Nanobody substitutions against ribosomal protein L7/L12

The target is the 50S ribosomal protein L7/L12 from Streptococcus.

Target sequence: MLDIRIETIDTKSMTYKILRKYSALPFSQLKLRIENHDPVMVVDDLKLDELRRVRELIYELSGIGTEVTIKDSTGIITLGVLHNIISSYEGIMADIEELDALIFDEED

Starting nanobody, numbered sequentially along the chain: EVQLVESGGGVVQPGGSLRLSCAASGFYFEDYVMSWVRQAPGKGPEWVSSIKVNGSRILYADSVKGRFTISRDNSKNTLYLQMNSLRPEDTALYYCARAYFIYGEPPNPEYFPHSSQGTLVTVSS

Backbone model:
Amino acid sequence: MLDIRIETIDTKSMTYKILRKYSALPFSQLKLRIENHDPVMVVDDLKLDELRRVRELIYELSGIGTEVTIKDSTGIITLGVLHNIISSYEGIMADIEELDALIFDEED
Amino acid sequence: EVQLVESGGGVVQPGGSLRLSCAASGFYFEDYVMSWVRQAPGKGPEWVSSIKVNGSRILYADSVKGRFTISRDNSKNTLYLQMNSLRPEDTALYYCARAYFIYGEPPNPEYFPHSSQGTLVTVSS
Repeated sequence: MLDIRIETIDTKSMTYKILRKYSALPFSQLKLRIENHDPVMVVDDLKLDELRRVRELIYELSGIGTEVTIKDSTGIITLGVLHNIISSYEGIMADIEELDALIFDEED
Repeated sequence: EVQLVESGGGVVQPGGSLRLSCAASGFYFEDYVMSWVRQAPGKGPEWVSSIKVNGSRILYADSVKGRFTISRDNSKNTLYLQMNSLRPEDTALYYCARAYFIYGEPPNPEYFPHSSQGTLVTVSS
């Protein structure tokens, strides 16, 4: 479980526009979560596509001056740690694909 | 396609000045926090300065405070760095990037998206 919380906002309208690309929550719920320092996005940190999606959200928010914290079960993590988790999972997925190819090729 | 093209580098004496420019295209420049990053020979990239979307907040690394001034002209899609009182340790390849900051974390430009060539600044007697 990994979550994203908004800490500082430079441009409100752009921040909400970006958040709506990644969240199905209505505007009023996003506003409440931001005001209460509650997560605006929570993802399953065992799913590579969800982790990549969170990284994309972080890049988009940070690019317009909105700063976030990233938390997992161990606490607050850095962007570098998130990148390493994604890279590690990408290696696991490549290994699974290679094994699947070998099994199908050797099957009688 | 995002493009960033730097210019204005050169060779100067210690105490001298240079003004760097970064021409941006392929994105709505006015919507983004922009940064200068430098990389000295044999060292990793070092964050220098950032300027927020409307110029409302400007940040500098301690090593350049009081000597460097970042600015932007949104009508020309151009970012600037005025460098004064240059020192030999300012010798580096300078490039611009869109900034990516995490709250409570020092900027790490290794994770900034970057594909530009940069402009070389050499401060030598």

All structures and binding effects here are computed rather than measured, and may be mistaken.

1. The starting nanobody is the first template, and the first candidate changes its Tyr111 to Asp. This CDR3 tyrosine rests against Gly80 and His83 in a target helix. Predicted affinity falls, and the candidate has no reliable placement on the target. A short, charged aspartate probably cannot cover the surface that the ring does.

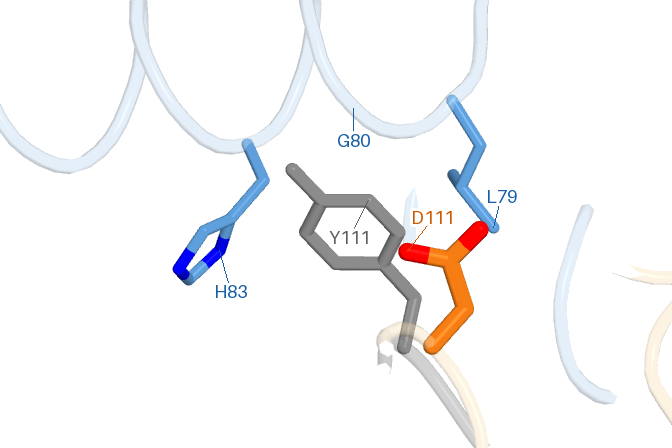
Binder Tyr111 to Asp, with the old side chain gray, the new one orange, and target Leu79, Gly80 and His83 blue. In every panel, a dashed line is a polar contact in that particular model; the text counts only contacts that most of the models share.

2. Two binder substitutions come together: Val33 to Tyr in CDR1 and Val53 to His in CDR2. The valines hydrogen-bond through their backbones to target Gly63 and Asp10, respectively. The candidate is expected to be a weaker binder, and its binding geometry is uncertain. Larger side chains may disturb those close backbone approaches, though neither substitution can be blamed alone.

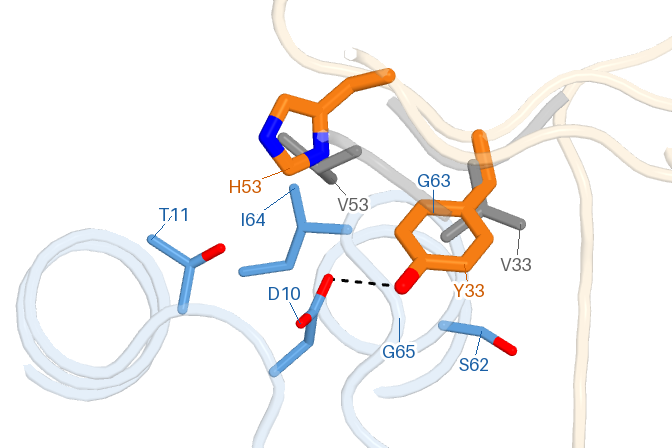
Binder Val33 to Tyr and Val53 to His, near target Asp10, Thr11 and Ser62 through Gly65.

3. In CDR1, the substitution Tyr32 to Pro replaces a ring that lies against target Gly63. Predicted affinity falls relative to the template, with no dependable model of the complex. Proline removes the ring and restricts the backbone, which could also upset the hydrogen bond made by the binder's neighbouring Val33.

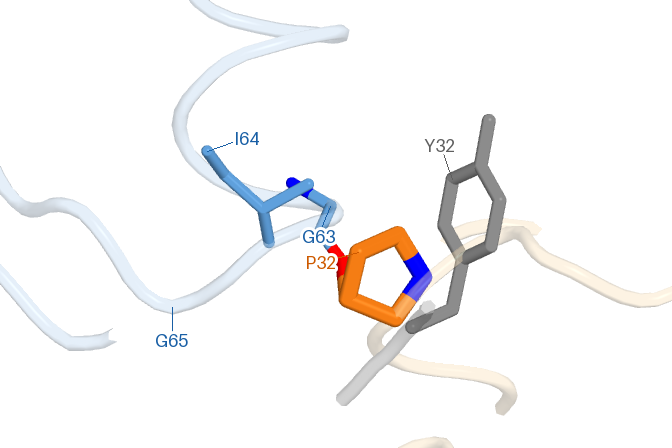
Binder Tyr32 to Pro, beside target Gly63, Ile64 and Gly65.

4. This candidate changes Asn108 to Ser, at a CDR3 position with no consistent target contact. A weaker binder is expected, and its position on the target is unresolved. The contacts do not explain this result.

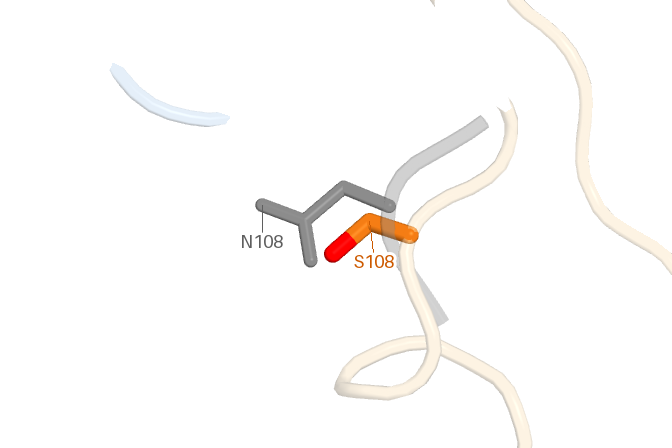
Binder Asn108 to Ser, with no target residue near enough to draw.

5. Binder Glu105 sits against target Thr78 and hydrogen-bonds to the backbone of Leu79, where a loop meets a helix. With Glu105 to Met, predicted affinity falls and no clear binding arrangement emerges. Methionine has similar reach but lacks the carboxylate, so the lost hydrogen bond is a likely cause.

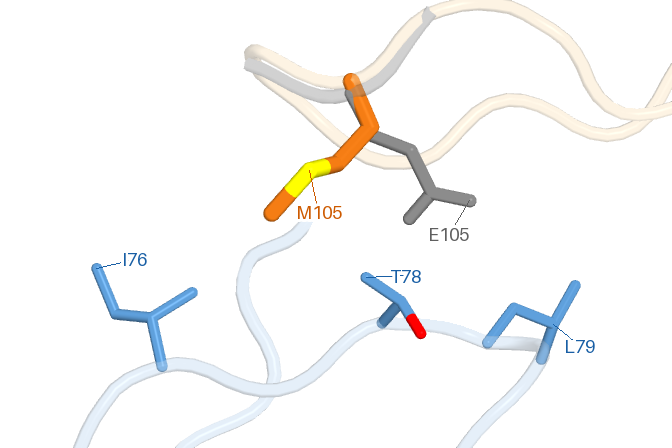
Binder Glu105 to Met, near target Ile76, Thr78 and Leu79.

6. The binder takes both Tyr32 to Phe and, in CDR3, Ala99 to Asp. The tyrosine leans on target Gly63, while the alanine only grazes Ser62 and Gly63. The pair is expected to make a weaker binder, whose contacts cannot be assigned. Aspartate may fit poorly so near the helix, but its effect cannot be separated from the loss of the tyrosine hydroxyl.

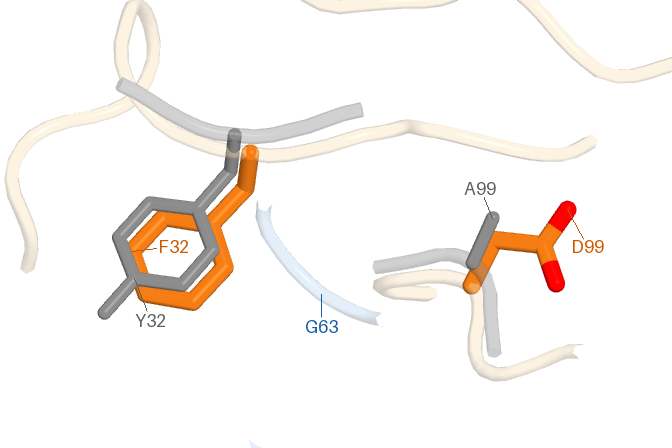
Binder Tyr32 to Phe and Ala99 to Asp, with target Gly63.

7. In CDR2, Ser56 to Ile replaces a side chain that hydrogen-bonds to target Asp10. Predicted affinity is essentially unchanged, and the template keeps serine. Isoleucine finds no lasting contact, and binder Tyr100 loses its packing against target Gly63. Neither lost interaction appears essential.

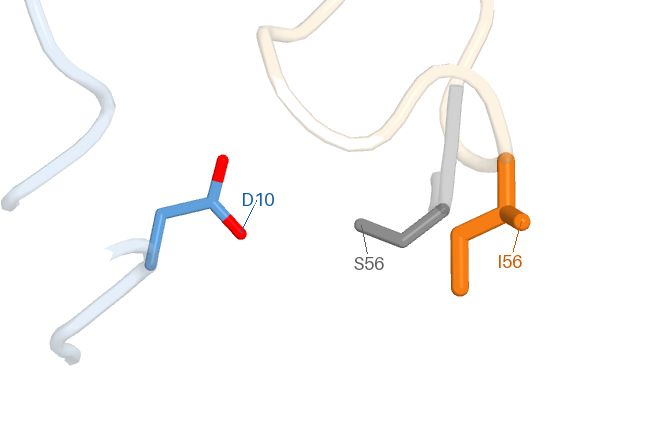
Binder Ser56 to Ile, beside target Asp10.

8. Next comes Tyr103 to Asp in CDR3. The tyrosine lies across target strand residues Glu7, Thr8, Glu67 and Thr69, and its backbone hydrogen-bonds to that of Val68. Predicted affinity falls, leaving no trustworthy picture of the complex. Losing the broad ring and placing a negative charge near two glutamates are both plausible costs.

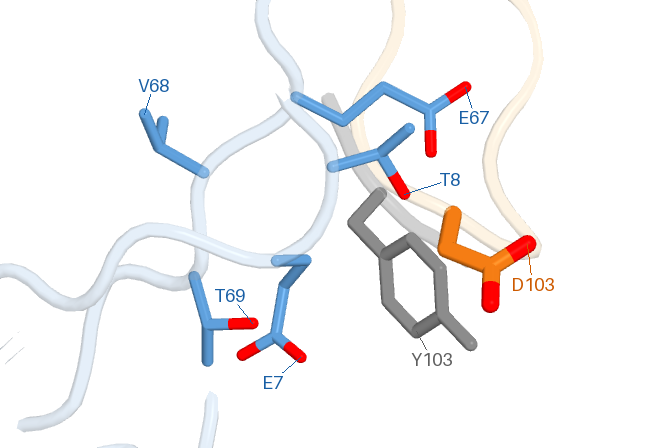
Binder Tyr103 to Asp, with target Glu7, Thr8, Glu67, Val68 and Thr69.

9. Binder Glu105 to Trp puts a large aromatic group where glutamate touches target Thr78 and bonds to the Leu79 backbone. This candidate is expected to be a weaker binder and cannot be placed with confidence. As with methionine, added hydrophobic surface seems a poor exchange for a good hydrogen-bond acceptor.

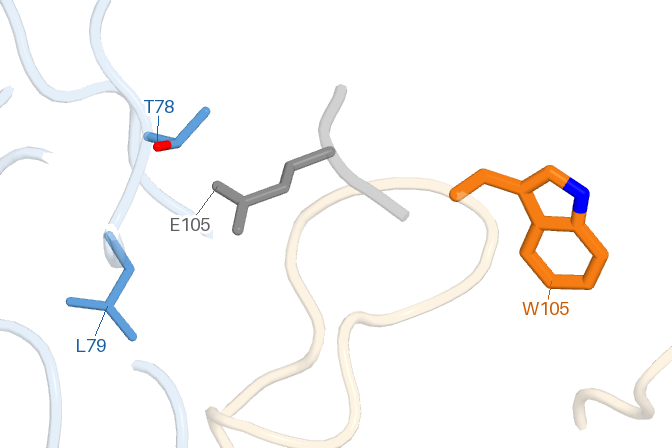
Binder Glu105 to Trp, overlaid on the template's pose beside target Thr78 and Leu79.

10. Binder Tyr103 to Ile alters the residue that covers target Glu7, Thr8, Glu67 and Thr69 and pairs with the Val68 backbone. Predicted affinity falls, and the new contacts are uncertain. Since isoleucine is uncharged, repulsion alone cannot explain this position's preferences; the flat, polar-tipped ring probably matters.

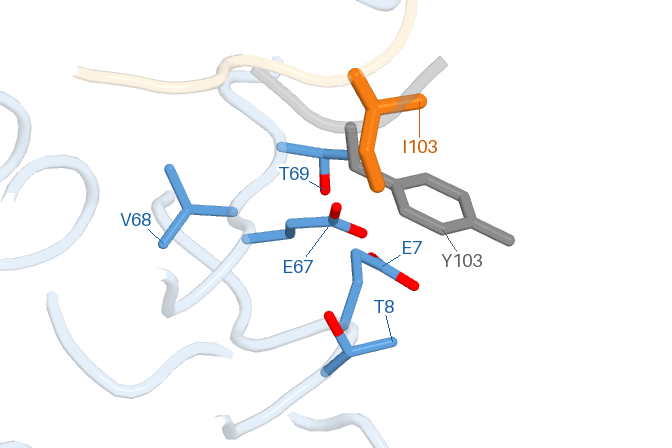
Binder Tyr103 to Ile, facing target Glu7, Thr8 and Glu67 through Thr69.

11. This candidate combines Val53 to Lys in CDR2 with Tyr100 to Leu in CDR3. The valine's backbone bonds to target Asp10, and the tyrosine lies along helix residues Tyr59, Ser62 and Gly63. Predicted affinity rises, and the candidate becomes the template. Lys53 hydrogen-bonds to target Thr11, while Leu100 meets target Tyr59 and Leu79. Binder Tyr111 also gains contact with Leu79, though binder Lys52 loses its salt bridge to target Glu67. Better hydrophobic packing, the new hydrogen bond or both could account for the gain.

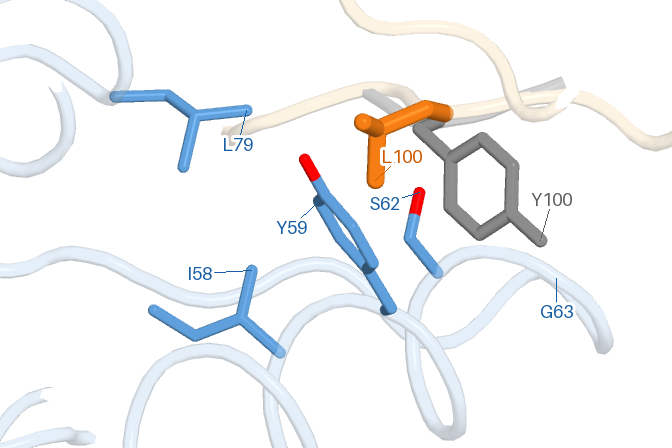
Binder Tyr100 to Leu, among target Ile58, Tyr59, Ser62, Gly63 and Leu79.

12. Binder Leu100 to Val shortens the side chain touching target Tyr59 and Leu79. The result is expected to be a much stronger binder and is adopted as the template. Valine keeps only the Tyr59 contact, and binder Pro113 now rests on that tyrosine too. The compact, beta-branched side chain may let CDR3 settle more snugly against the helix.

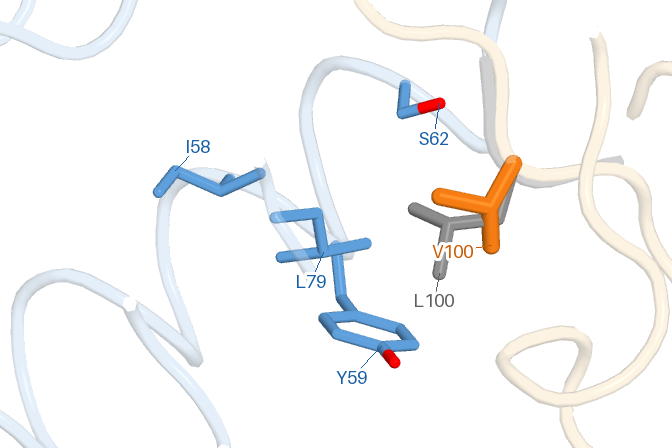
Binder Leu100 to Val, with target Ile58, Tyr59, Ser62 and Leu79.

13. Binder Ala99 to Gln lengthens a residue that just brushes target Ser62 and Gly63. Predicted affinity falls sharply, and no reliable complex is obtained. Alanine makes so little contact that its value probably lies in being small, leaving room for the loop to fold or approach the target.

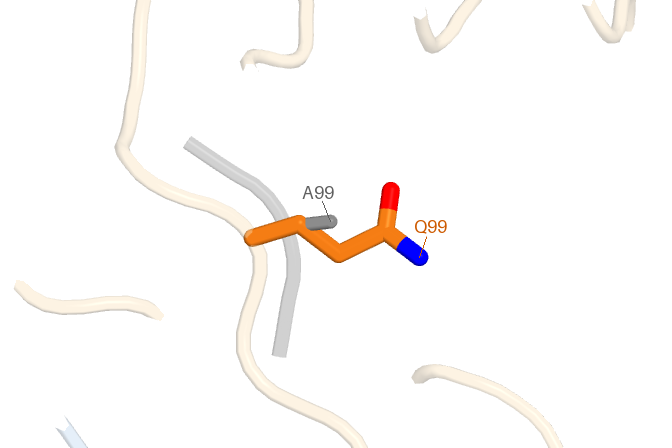
Binder Ala99 to Gln, with no target residue close enough to show.

14. Binder Tyr103 now covers target Glu7, Glu67 and Thr69 and retains its backbone bond to Val68. With Tyr103 to His, a much weaker binder is expected. Histidine keeps the backbone bond and the Glu7 and Thr69 contacts, and hydrogen-bonds to Glu67 instead of packing against it. However, binder Phe101, Ile102 and Pro113 lose their packing against target Glu67, Val68 and Tyr59, respectively. The larger tyrosine ring may help seat the whole loop.

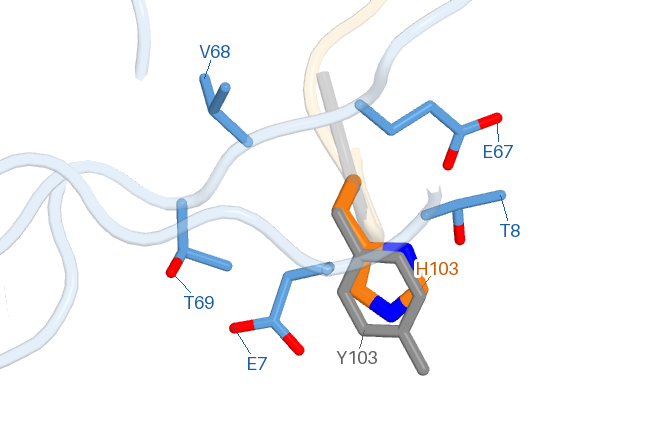
Binder Tyr103 to His, against target Glu7, Thr8 and Glu67 through Thr69.

15. In CDR3, Phe101 to Pro replaces a residue that leans on target Glu67 and hydrogen-bonds through its backbone to Ser62. Predicted affinity falls steeply, with the binding geometry left unresolved. Proline has neither an aromatic ring nor a backbone NH, and it constrains the chain, so it may disrupt both interactions.

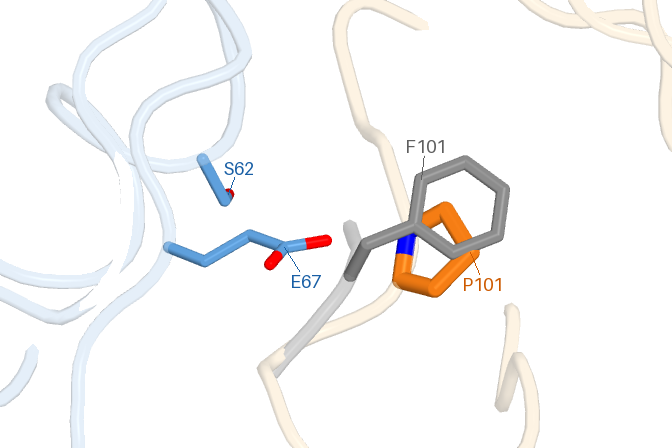
Binder Phe101 to Pro, near target Ser62 and Glu67.

16. Binder Tyr111 to Asp is tried on the current template, where the tyrosine touches target Leu79, Gly80 and His83 and makes a backbone hydrogen bond to Tyr59. The candidate is expected to be a far weaker binder. Aspartate retains only the Leu79 contact, and binder Ile102 loses its packing against target Val68. The short side chain apparently cannot span this helical patch.

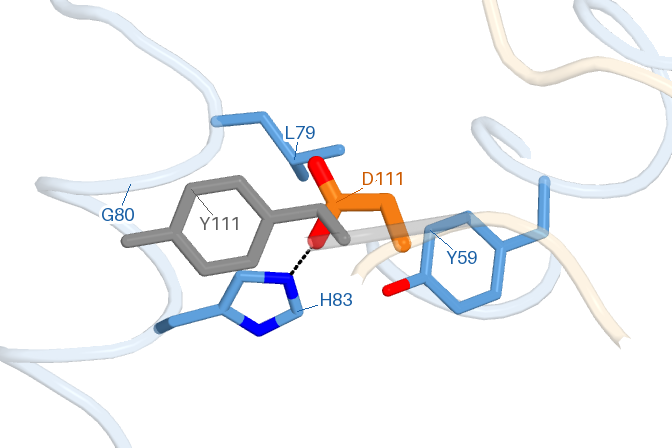
Binder Tyr111 to Asp, with target Tyr59, Leu79, Gly80 and His83.

17. In CDR2, Lys52 to Asn replaces a lysine that now lies against target Asp10 and forms a salt bridge with it. Predicted affinity rises, making this candidate the template. Asn52 hydrogen-bonds to Asp10, and binder Arg57 gains a salt bridge to target Glu67. The shorter, neutral amide may satisfy the aspartate while making it easier for the nearby arginine to reach the glutamate.

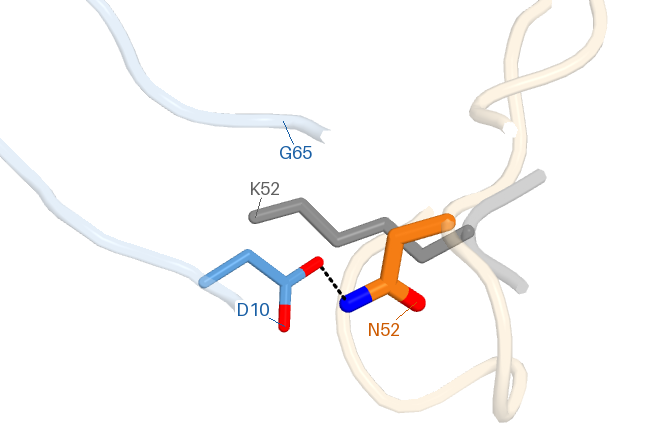
Binder Lys52 to Asn, beside target Asp10 and Gly65.

18. The binder receives Ala99 to Val together with Tyr111 to Phe. The alanine skims target Ser62 and Gly63; the tyrosine covers Leu79, Gly80 and His83, with a backbone bond to Tyr59. A much weaker binder is expected, with no well-defined placement. Extra bulk at position 99 would fit the glutamine result, but the missing hydroxyl could also be responsible.

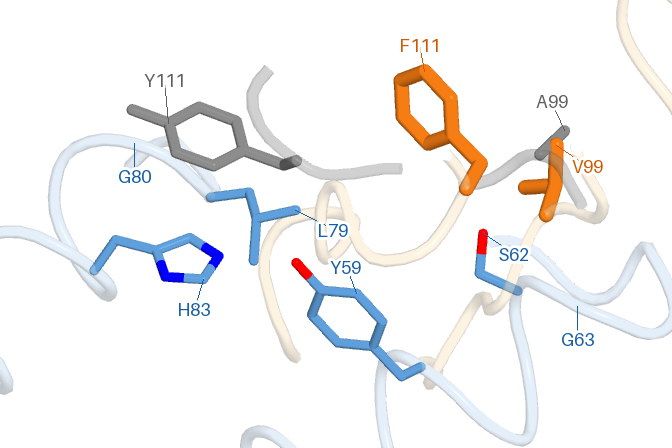
Binder Ala99 to Val and Tyr111 to Phe, overlaid on the template's pose near target Tyr59, Ser62, Gly63, Leu79, Gly80 and His83.

19. Binder Tyr111 to Glu alters the residue that bonds to target Tyr59 and spans Leu79, Gly80 and His83. Predicted affinity falls a long way. Glutamate holds only the Leu79 contact, and binder Tyr103 loses its packing against target Thr8. Although longer than aspartate, this acid seems no replacement for the ring either.

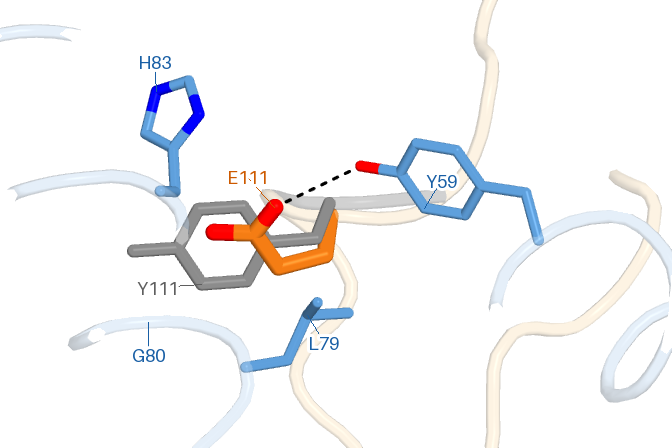
Binder Tyr111 to Glu, facing target Tyr59, Leu79, Gly80 and His83.

The best design overall is candidate 17, which carries Lys52 to Asn, Val53 to Lys and Tyr100 to Val. It is expected to be a much stronger binder than the starting nanobody, and its interface is modelled with moderate confidence.

Final sequence: EVQLVESGGGVVQPGGSLRLSCAASGFYFEDYVMSWVRQAPGKGPEWVSSINKNGSRILYADSVKGRFTISRDNSKNTLYLQMNSLRPEDTALYYCARAVFIYGEPPNPEYFPHSSQGTLVTVSS

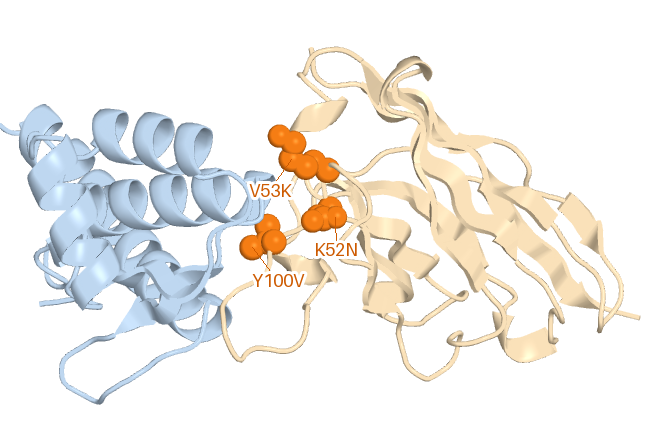
The whole final complex, with the target pale blue, the binder pale orange and side chains that differ from the start as orange spheres.

The predictions favor a binder whose CDR3 covers both the target's helices and its strands. They prefer compact valine at binder position 100, sharing target Tyr59 with Pro113, and tyrosines at 103 and 111, one over the strands around target Glu67 and the other over Leu79, Gly80 and His83. Binder Phe101 and Ile102 add packing, while Glu105 supplies an acceptor for the target's Leu79 backbone. Backbone hydrogen bonds from binder Val33, Phe101 and Tyr103 to target Gly63, Ser62 and Val68 appear worth preserving.

In CDR2, the predictions favor neutral Asn52 at target Asp10, with Arg57 pairing with target Glu67. Binder Ser56 tolerates isoleucine, and the value of Lys53 is unsettled, since it is never tested alone and has no steady contact in the final model. In CDR1, Asp31 rests on target Met14, and Tyr32 on target Gly63 and Ile64.

The predictions argue against enlarging binder Ala99, placing proline at 32 or 101, making 105 hydrophobic, shrinking Tyr103 or putting an acid at 111. They also prefer asparagine to serine at 108, for reasons the contacts do not reveal.